# Editing an antibody Fv against a Christensenella HPt domain-containing protein

The site on this HPt domain-containing protein from Christensenella poses a mixed chemical problem. Its mostly helical surface places nonpolar side chains close to many lysines and arginines, so a binder must cover hydrophobic surface without stranding positive charges away from water or a partner.

Target sequence: MNREKLIAAGIDYDDGLKRMSGNEALYEKFLIKFLQDDNIHILGKSGQVDTDTVFRAVHTLKGVSATLGIKELAEACDVICKKIRAGETDYELNEVYRRYGNVAQAIEAEVK

Starting Fv: VH: QITLKESGPTLVKPTQTLTLTCTVSGFSLTSYDVHWIRQPPGKALEWLGVIDTDGDAWYNAAFMSRLTITKDNSKNQVVLTMNNMDPVDTATYYCARQFLLAFFFDYWGQGTLVTVSS VL: DIQMTQSPSSLSASVGDRVTITCKASQDIEEDLAWYQQKPGKAPKLLIYDADFRETGVPDRFSGSGYGTDFTFTISSLQPEDIATYFCQQYKIFPPTFGQGTKLEIK

Folding the sequences together gives this model.
């Protein structure tokens, strides 16, 4: 994969690679598997499912994003997690979708 | 019901090759990565390696010269092969399922004790 | 590799007691820490991941906290069925590494 294109999309490739002990093939396989993570689709149903289901989905997306070096998406997810823990029900997912979309599009471009 | 179960010999002589089989149920090996982890008596668990959904394997650097992990998706089996066994390799060996995209394990086998002695 | 130091190595407590186990990472792992319960002769069971997030079906008496290098696992009111070895695991830096475990017994 092209490192510079991934960084431009919000994937801290060097940090993600360091977390994989320098194993590029392993890291890049996990980036591809990120496209298969169902949590973003669960968030798309946020008005149709209970708050605990939304919370678990956004928390999982936060953790996965952080592990892969997708820091801005992880931070956007963390904002939502904090709002839910505070009992808020009117949070907006726009930043999560925007960050996810940028990252997903960049990964897809690198595997085609 | 998600299960993993380790099977194979419980006693191995030094220099011999260990072969352990992890039989899984309740999930597909095409959807989840499976890991091997061991615990020597009185010591912390040690991560050995993983086989991914595509059949590619990744190993702990300390063991990679002696380890091979393979699988048969249709038989729901993951196989650990470890060459040149030594008494320090005496441990309980576990297989475990990776939580998708995170390096921790939501389901484990009960483990099998392998003793390496003359 | 990141070393995980867990304390105490063993612990005796009475039913109803608050139990606390600590885990220290040799370097910053943020919140990438899991806690497991293993009863004798049984498979390990995931209780908590991301330092403080309980797995589905895990009773509320189990909790975790911490960030960076210092982590705490707590049983708020010990029950007889909680007799087990508890161990932590980091997953911030590959390969994953584990604490040596804390054996919990009932007085």
């Amino acid at each position: 994969m092209n490192r510079e294109k991934l960084i431009a999309a919000g994937i801290d490739y060097d940090d993600g690679l360091k977390r994989m002990s320098g194993n590029e093939a392993l890291y890049e396989k996990f980036l591809i598997k990120f496209l298969q993570d169902d949590n973003i689709h669960i968030l798309g149903k946020s008005g149709q499912v209970d708050t605990d289901t939304v919370f678990r989905a956004v928390h999982t997306l936060k953790g996965v994003s952080a592990t892969l070096g997708i820091k801005e998406l992880a931070e956007a997810c963390d904002v939502i997690c904090k709002k839910i823990r505070a009992g808020e029900t009117d949070y907006e997912l726009n930043e999560v979708y925007r960050r996810y979309g940028n990252v997903a599009q960049a990964i897809e471009a690198e595997v085609k | 019901q998600i299960t993993l179960k380790e099977s194979g010999p419980t006693l191995v002589k030094p220099t011999q090759t260990l072969t352990l089989t992890c039989t899984v149920s309740g999930f597909s090996l095409t959807s989840y990565d499976v890991h091997w982890i061991r615990q020597p008596p009185g010591k912390a668990l040690e991560w050995l390696g993983v086989i991914d959904t595509d059949g590619d394997a990744w190993y702990n650097a300390a063991f990679m010269s002696r380890l091979t992990i393979t699988k048969d998706n249709s038989k729901n089996q993951v196989v650990l092969t470890m060459n040149n066994m030594d008494p320090v390799d005496t441990a309980t060996y576990y297989c475990a399922r990776q939580f998708l995209l995170a390096f921790f394990f939501d389901y484990w086998g009960q483990g099998t004790l392998v003793t390496v002695s003359s | 590799d990141i070393q995980m130091t867990q304390s105490p190595s063993s612990l005796s407590a009475s039913v109803g007691d608050r139990v606390t186990i600590t885990c220290k990472a040799s370097q910053d792992i943020e919140e990438d820490l899991a806690w497991y319960q293993q009863k004798p002769g049984k498979a390990p069971k995931l209780l908590i991941y991301d330092a403080d997030f309980r797995e589905t079906g895990v009773p509320d008496r189990f909790s975790g906290s911490g960030y960076g290098t210092d982590f705490t696992f707590t049983i708020s009111s010990l029950q007889p069925e909680d007799i087990a070895t508890y161990f932590c695991q980091q997953y911030k830096i590959f390969p994953p590494t584990f604490g040596q475990g804390t054996k919990l017994e009932i007085k």

Binder residues carry the prefix H: for the heavy chain or L: for the light chain, and unprefixed residues belong to the target. Numbering runs sequentially along each chain. At each step, a script makes an edit to the best design so far, called the incumbent. All structures and outcomes here are computed predictions, untested by experiment.

## 1. D to E at position H:54

Changing D to E at position H:54, in CDR-H2, has a negative predicted effect. H:D54 forms a salt bridge with K29, as do its neighbours H:D52 and H:D56, whereas H:E54 makes no lasting contact with the target. Since the charge is unchanged, the likely cause is geometry: the extra methylene may carry the carboxylate out of position. The starting design remains the incumbent.

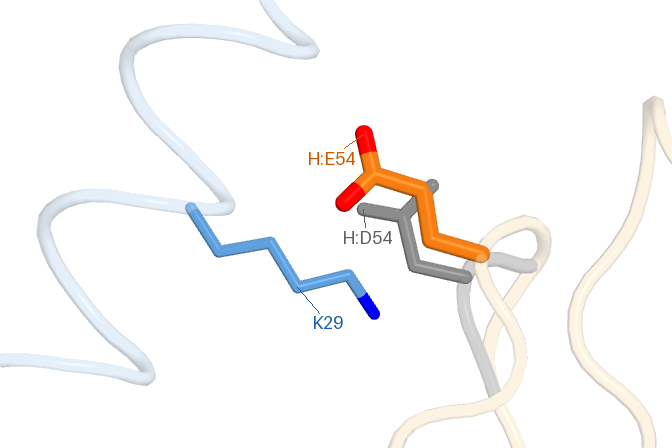
D to E at position H:54, with the old side chain in gray, the new one in orange and the target's K29 in blue. These views use one predicted model apiece and draw its polar contacts as dashes; the text counts only contacts that most of the models share.

## 2. A to L at position H:102

The predicted effect of A to L at position H:102, in CDR-H3, is strongly positive. H:A102 has no consistent contact, while H:L102 lies against G63, V64 and T67. Glycine leaves room on a helix surface, and leucine plausibly fills that room with nonpolar bulk.

Nearby contacts also shift. H:D52 gains a salt bridge with K33, H:L101 reaches F30, and H:D54 replaces H:D56 in packing against K29. The edit is carried forward.

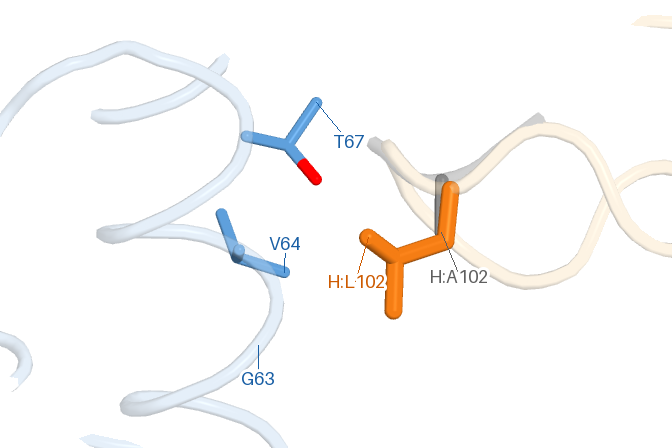
A to L at position H:102, shown with target residues G63, V64 and T67.

## 3. D to W at position H:56

In CDR-H2, D to W at position H:56 produces a large negative predicted effect. H:D56 pairs with the charge of K29, but the variant yields no reliable placement for H:W56, so its contacts cannot be read. Losing the salt bridge and crowding the loop with an indole ring are both possible causes. The incumbent keeps aspartate.

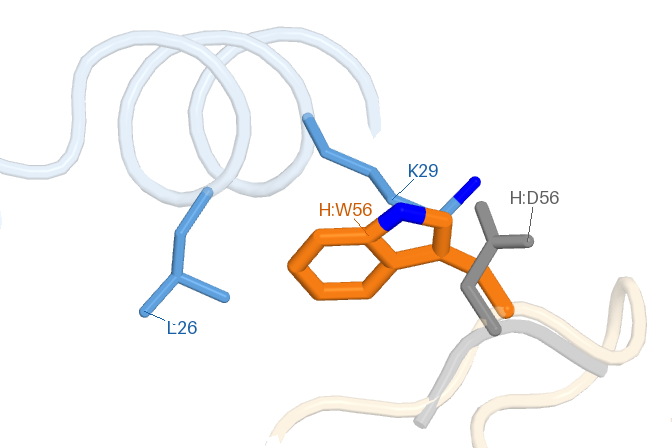
D to W at position H:56, shown with target residues L26 and K29.

## 4. K to Y at position L:92

For K to Y at position L:92, in CDR-L3, the predicted effect is positive. L:K92 holds a positive charge near the similarly charged R19. L:Y92 instead rests against that arginine, while L:I93 loses its own packing there. In this incumbent, the gain may come from relieving repulsion, from offering arginine an aromatic surface, or from both. L:Y92 joins H:L102 in the incumbent.

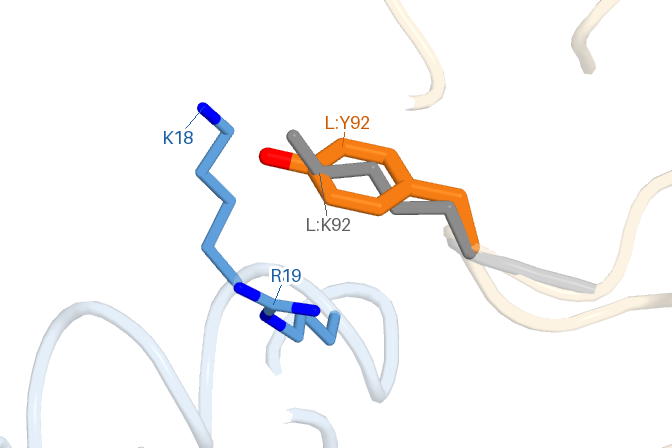
K to Y at position L:92, shown with target residues K18 and R19.

## 5. T to H at position L:56

The edit T to H at position L:56, in CDR-L2, is predicted to be about neutral. L:T56 hydrogen-bonds to the target's R56, whereas L:H56 only grazes the target's D52 and R56. This suggests that the hydrogen bond contributes little, perhaps because water can replace it. The edit is not kept.

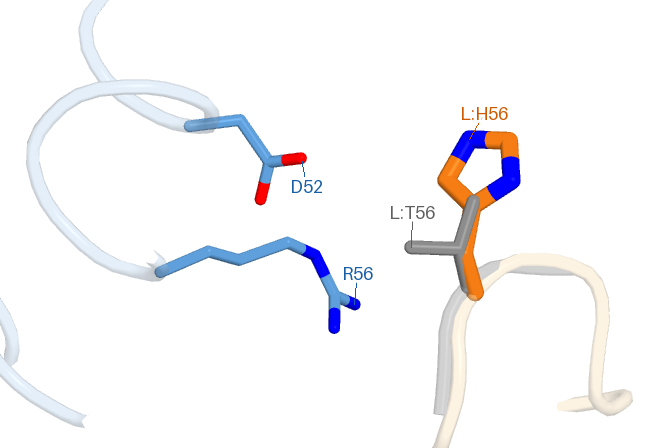
T to H at position L:56, shown with target residues D52 and R56.

## 6. F to P at position H:103

A strongly negative predicted effect follows from F to P at position H:103, in CDR-H3. The ring of H:F103 sits against M20 and F30, and proline maintains no contact in its place. Contacts gained in step 2 also vanish: H:D52 with K33, H:L101 with F30, and the packing of H:D54 against K29. Proline probably both uncovers a hydrophobic patch and distorts the loop through its constrained backbone. The incumbent stands.

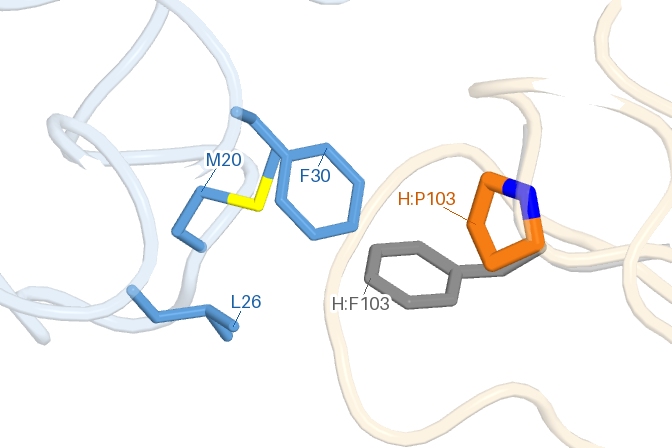
F to P at position H:103, shown with target residues M20, L26 and F30.

## 7. L to E at position H:101

With L to E at position H:101, also in CDR-H3, the predicted effect is large and negative. H:L101 nestles among F30, K33, F34 and V64. H:E101 still meets F30, K33 and V64, but it loses F34 and brings its charge close to the acidic D37. The salt bridge from H:D52 to K33 also disappears. Despite the nearby lysine, a carboxylate probably pays for both leaving water and approaching a like charge. Leucine stays.

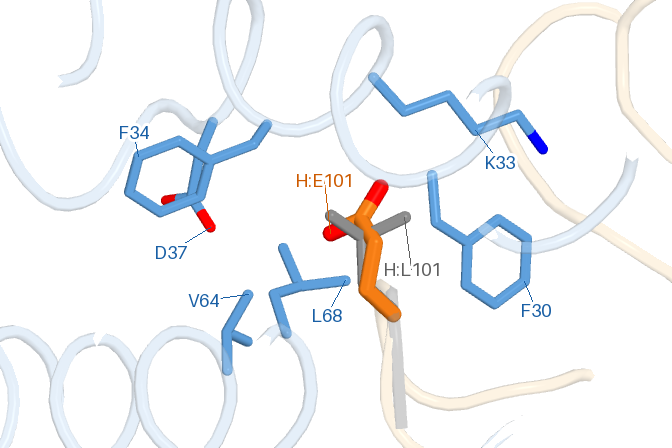
L to E at position H:101, shown with target residues F30, K33, F34, D37 and V64.

## 8. L to Y at position H:101

Changing L to Y at position H:101 has a strongly negative predicted effect. H:Y101 retains leucine's contacts with F30, K33, F34 and V64 and adds a hydrogen bond to the K33 backbone. The contacts alone do not explain the result. One possibility, consistent with step 7, is that this pocket suits a compact, wholly nonpolar side chain. The incumbent is unchanged.

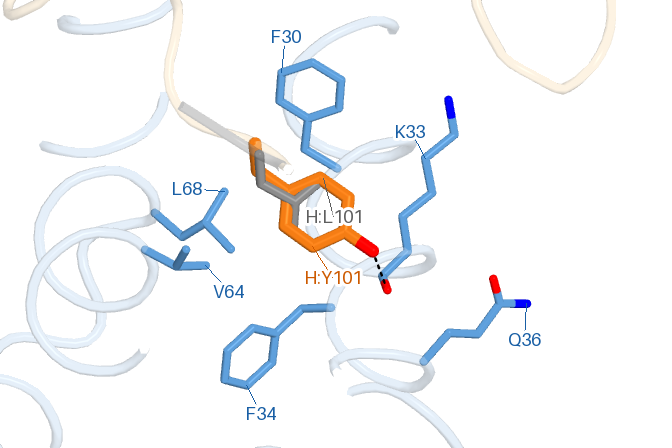
L to Y at position H:101, shown with target residues F30, K33, F34 and V64.

## 9. L to F at position H:102

The predicted effect of L to F at position H:102 is negative. Leucine spans G63, V64 and T67, but phenylalanine misses T67. The salt bridges from H:D52 to K33 and from L:E31 to K62 are lost, as is the packing of H:D54 against K29. Together with step 2, this suggests a shape preference, with alanine too short and a flat, rigid ring fitting less well than branched leucine. H:L102 is retained.

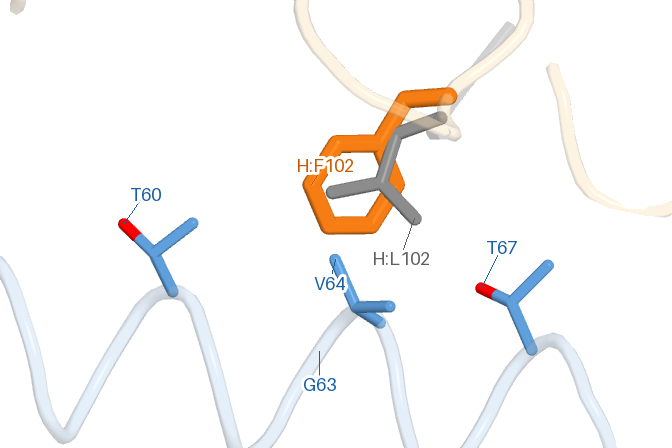
L to F at position H:102, shown with target residues T60, G63, V64 and T67.

## 10. I to Q at position L:93

In CDR-L3, I to Q at position L:93 gives a negative predicted effect. L:I93 only brushes K18, R19 and S21. L:Q93 hydrogen-bonds to the K18 backbone and lies along R19, but H:L102 loses its contact with T67. The local gains may come at the expense of fit elsewhere, and the edit is dropped.

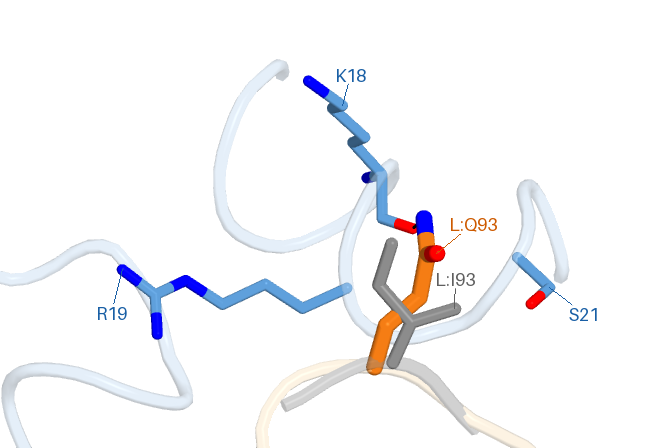
I to Q at position L:93, shown with target residues K18, R19 and S21.

## 11. I to M at position L:93

For I to M at position L:93, the predicted effect is again negative. L:M93 packs against K18 and R19, which isoleucine scarcely reaches, and no loss elsewhere accounts for the outcome. Glutamine and methionine are both longer and more flexible than isoleucine, so its β-branched shape may help support the loop. The incumbent keeps L:I93.

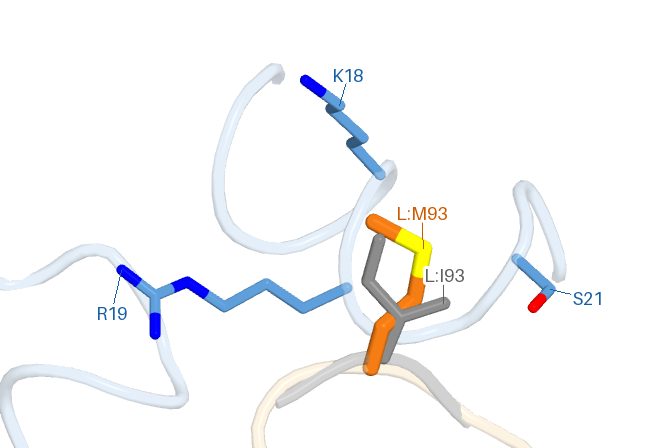
I to M at position L:93, shown with target residues K18, R19 and S21.

## 12. L to A at position H:100

The edit L to A at position H:100, in CDR-H3, has a positive predicted effect. H:L100 makes only marginal contact with N39 and T60, and H:A100 is similarly peripheral to D37, T60 and V64. These contacts offer no clear explanation, although removing poorly used bulk might let the loop settle more easily. H:A100 enters the incumbent alongside H:L102 and L:Y92.

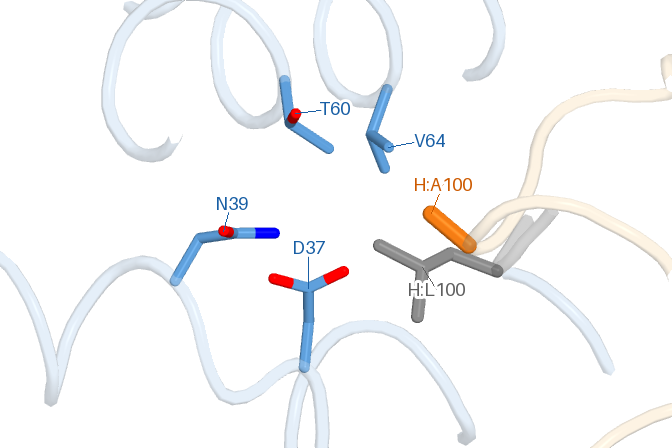
L to A at position H:100, shown with target residues D37, N39, T60 and V64.

## 13. Y to K at position L:92

Changing Y to K at position L:92 restores the starting residue, with a roughly neutral predicted effect. Tyrosine's packing against R19 gives way to a like charge near that arginine, yet the gain of step 4 is not reversed. The contacts do not explain the difference. The incumbent now contains H:A100, so tyrosine's advantage may depend on context or be less secure than it first appears. L:Y92 stays.

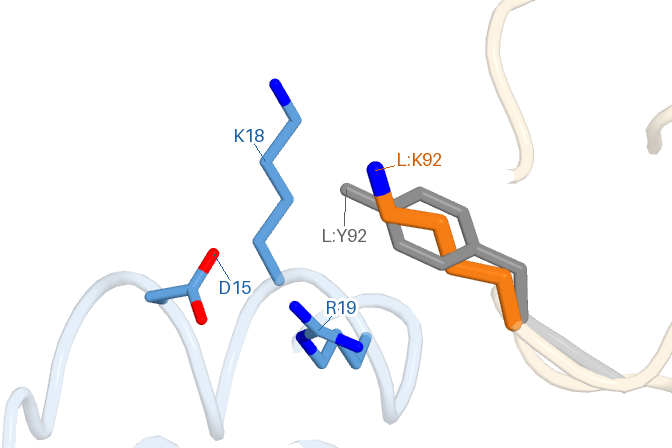
Y to K at position L:92, shown with target residues D15, K18 and R19.

## 14. T to S at position H:53

Essentially no predicted change results from T to S at position H:53, in CDR-H2. H:T53 skims K33, while H:S53 forms a hydrogen bond with it. Because H:D33 and H:D52 already pair with this lysine, a further neutral partner may add little. The incumbent retains threonine.

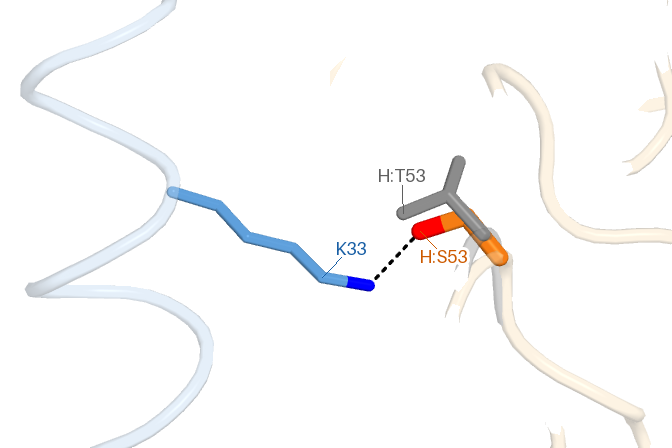
T to S at position H:53, shown with target residue K33.

## 15. D to E at position L:32

The predicted effect of D to E at position L:32, in CDR-L1, is about neutral. Both L:D32 and L:E32 form a salt bridge with R19. Unlike H:54, this position apparently accommodates either length of acid, perhaps because the long arginine side chain can adjust. The edit is not adopted.

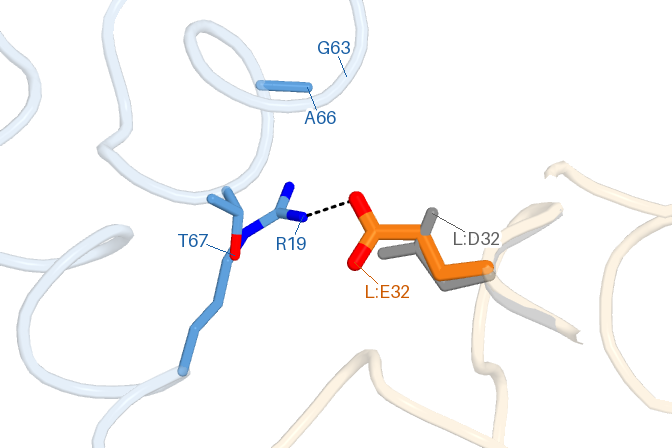
D to E at position L:32, shown with target residues R19, G63, A66 and T67.

## The final design and what the predictions favor

The best design carries A to L at position H:102, K to Y at position L:92 and L to A at position H:100. Relative to the start, their combined predicted effect is strongly positive, and the interface is modelled with confidence.

Final Fv: VH: QITLKESGPTLVKPTQTLTLTCTVSGFSLTSYDVHWIRQPPGKALEWLGVIDTDGDAWYNAAFMSRLTITKDNSKNQVVLTMNNMDPVDTATYYCARQFALLFFFDYWGQGTLVTVSS VL: DIQMTQSPSSLSASVGDRVTITCKASQDIEEDLAWYQQKPGKAPKLLIYDADFRETGVPDRFSGSGYGTDFTFTISSLQPEDIATYFCQQYYIFPPTFGQGTKLEIK

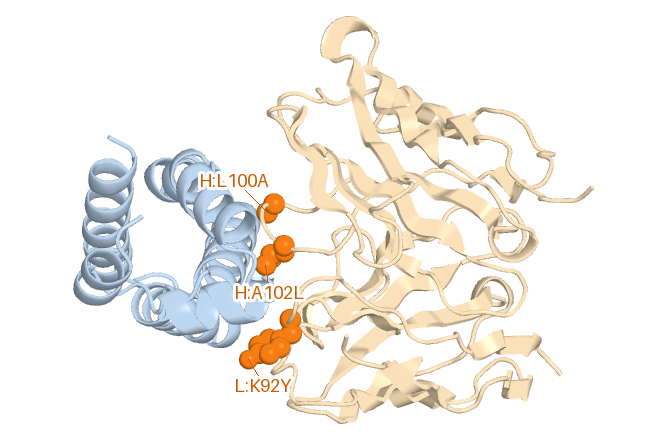
The final complex, with the target in pale blue, the binder in pale orange and the side chains that differ from the start as orange spheres.

The predictions favor a closely fitted hydrophobic centre built from CDR-H3. It needs leucine at H:101 among F30, K33, F34 and V64, leucine at H:102 across G63, V64 and T67, and phenylalanine at H:103 against M20 and F30. At the adjacent H:100, alanine is preferred to leucine. Other aromatics extend the modelled interface, although no step tests them: H:W58 at A25 and L26, H:F99 at T60, L:Y49 and L:F53 around the target's H59, and L:F94 at M20 and L26.

Around this centre, the favored design meets the target's positive charges with acids. H:D33, H:D52, H:D54 and H:D56 serve the K29 and K33 patch, with the shorter aspartate preferred at H:54. L:E30 and either acid at L:32 pair with R19, while L:D50, L:D52 and L:E55 pair with K62, R85 and R56, respectively. Tyrosine at L:92 suits R19, though its advantage over lysine is inconsistent.

The predictions disfavor glutamate or tyrosine at H:101, phenylalanine in place of leucine at H:102, proline at H:103, tryptophan at H:56, and long, flexible side chains at L:93. An added hydrogen bond or contact does not by itself improve a design here. What the predictions reward is nonpolar side chains of matching shape, bordered by well-placed carboxylates.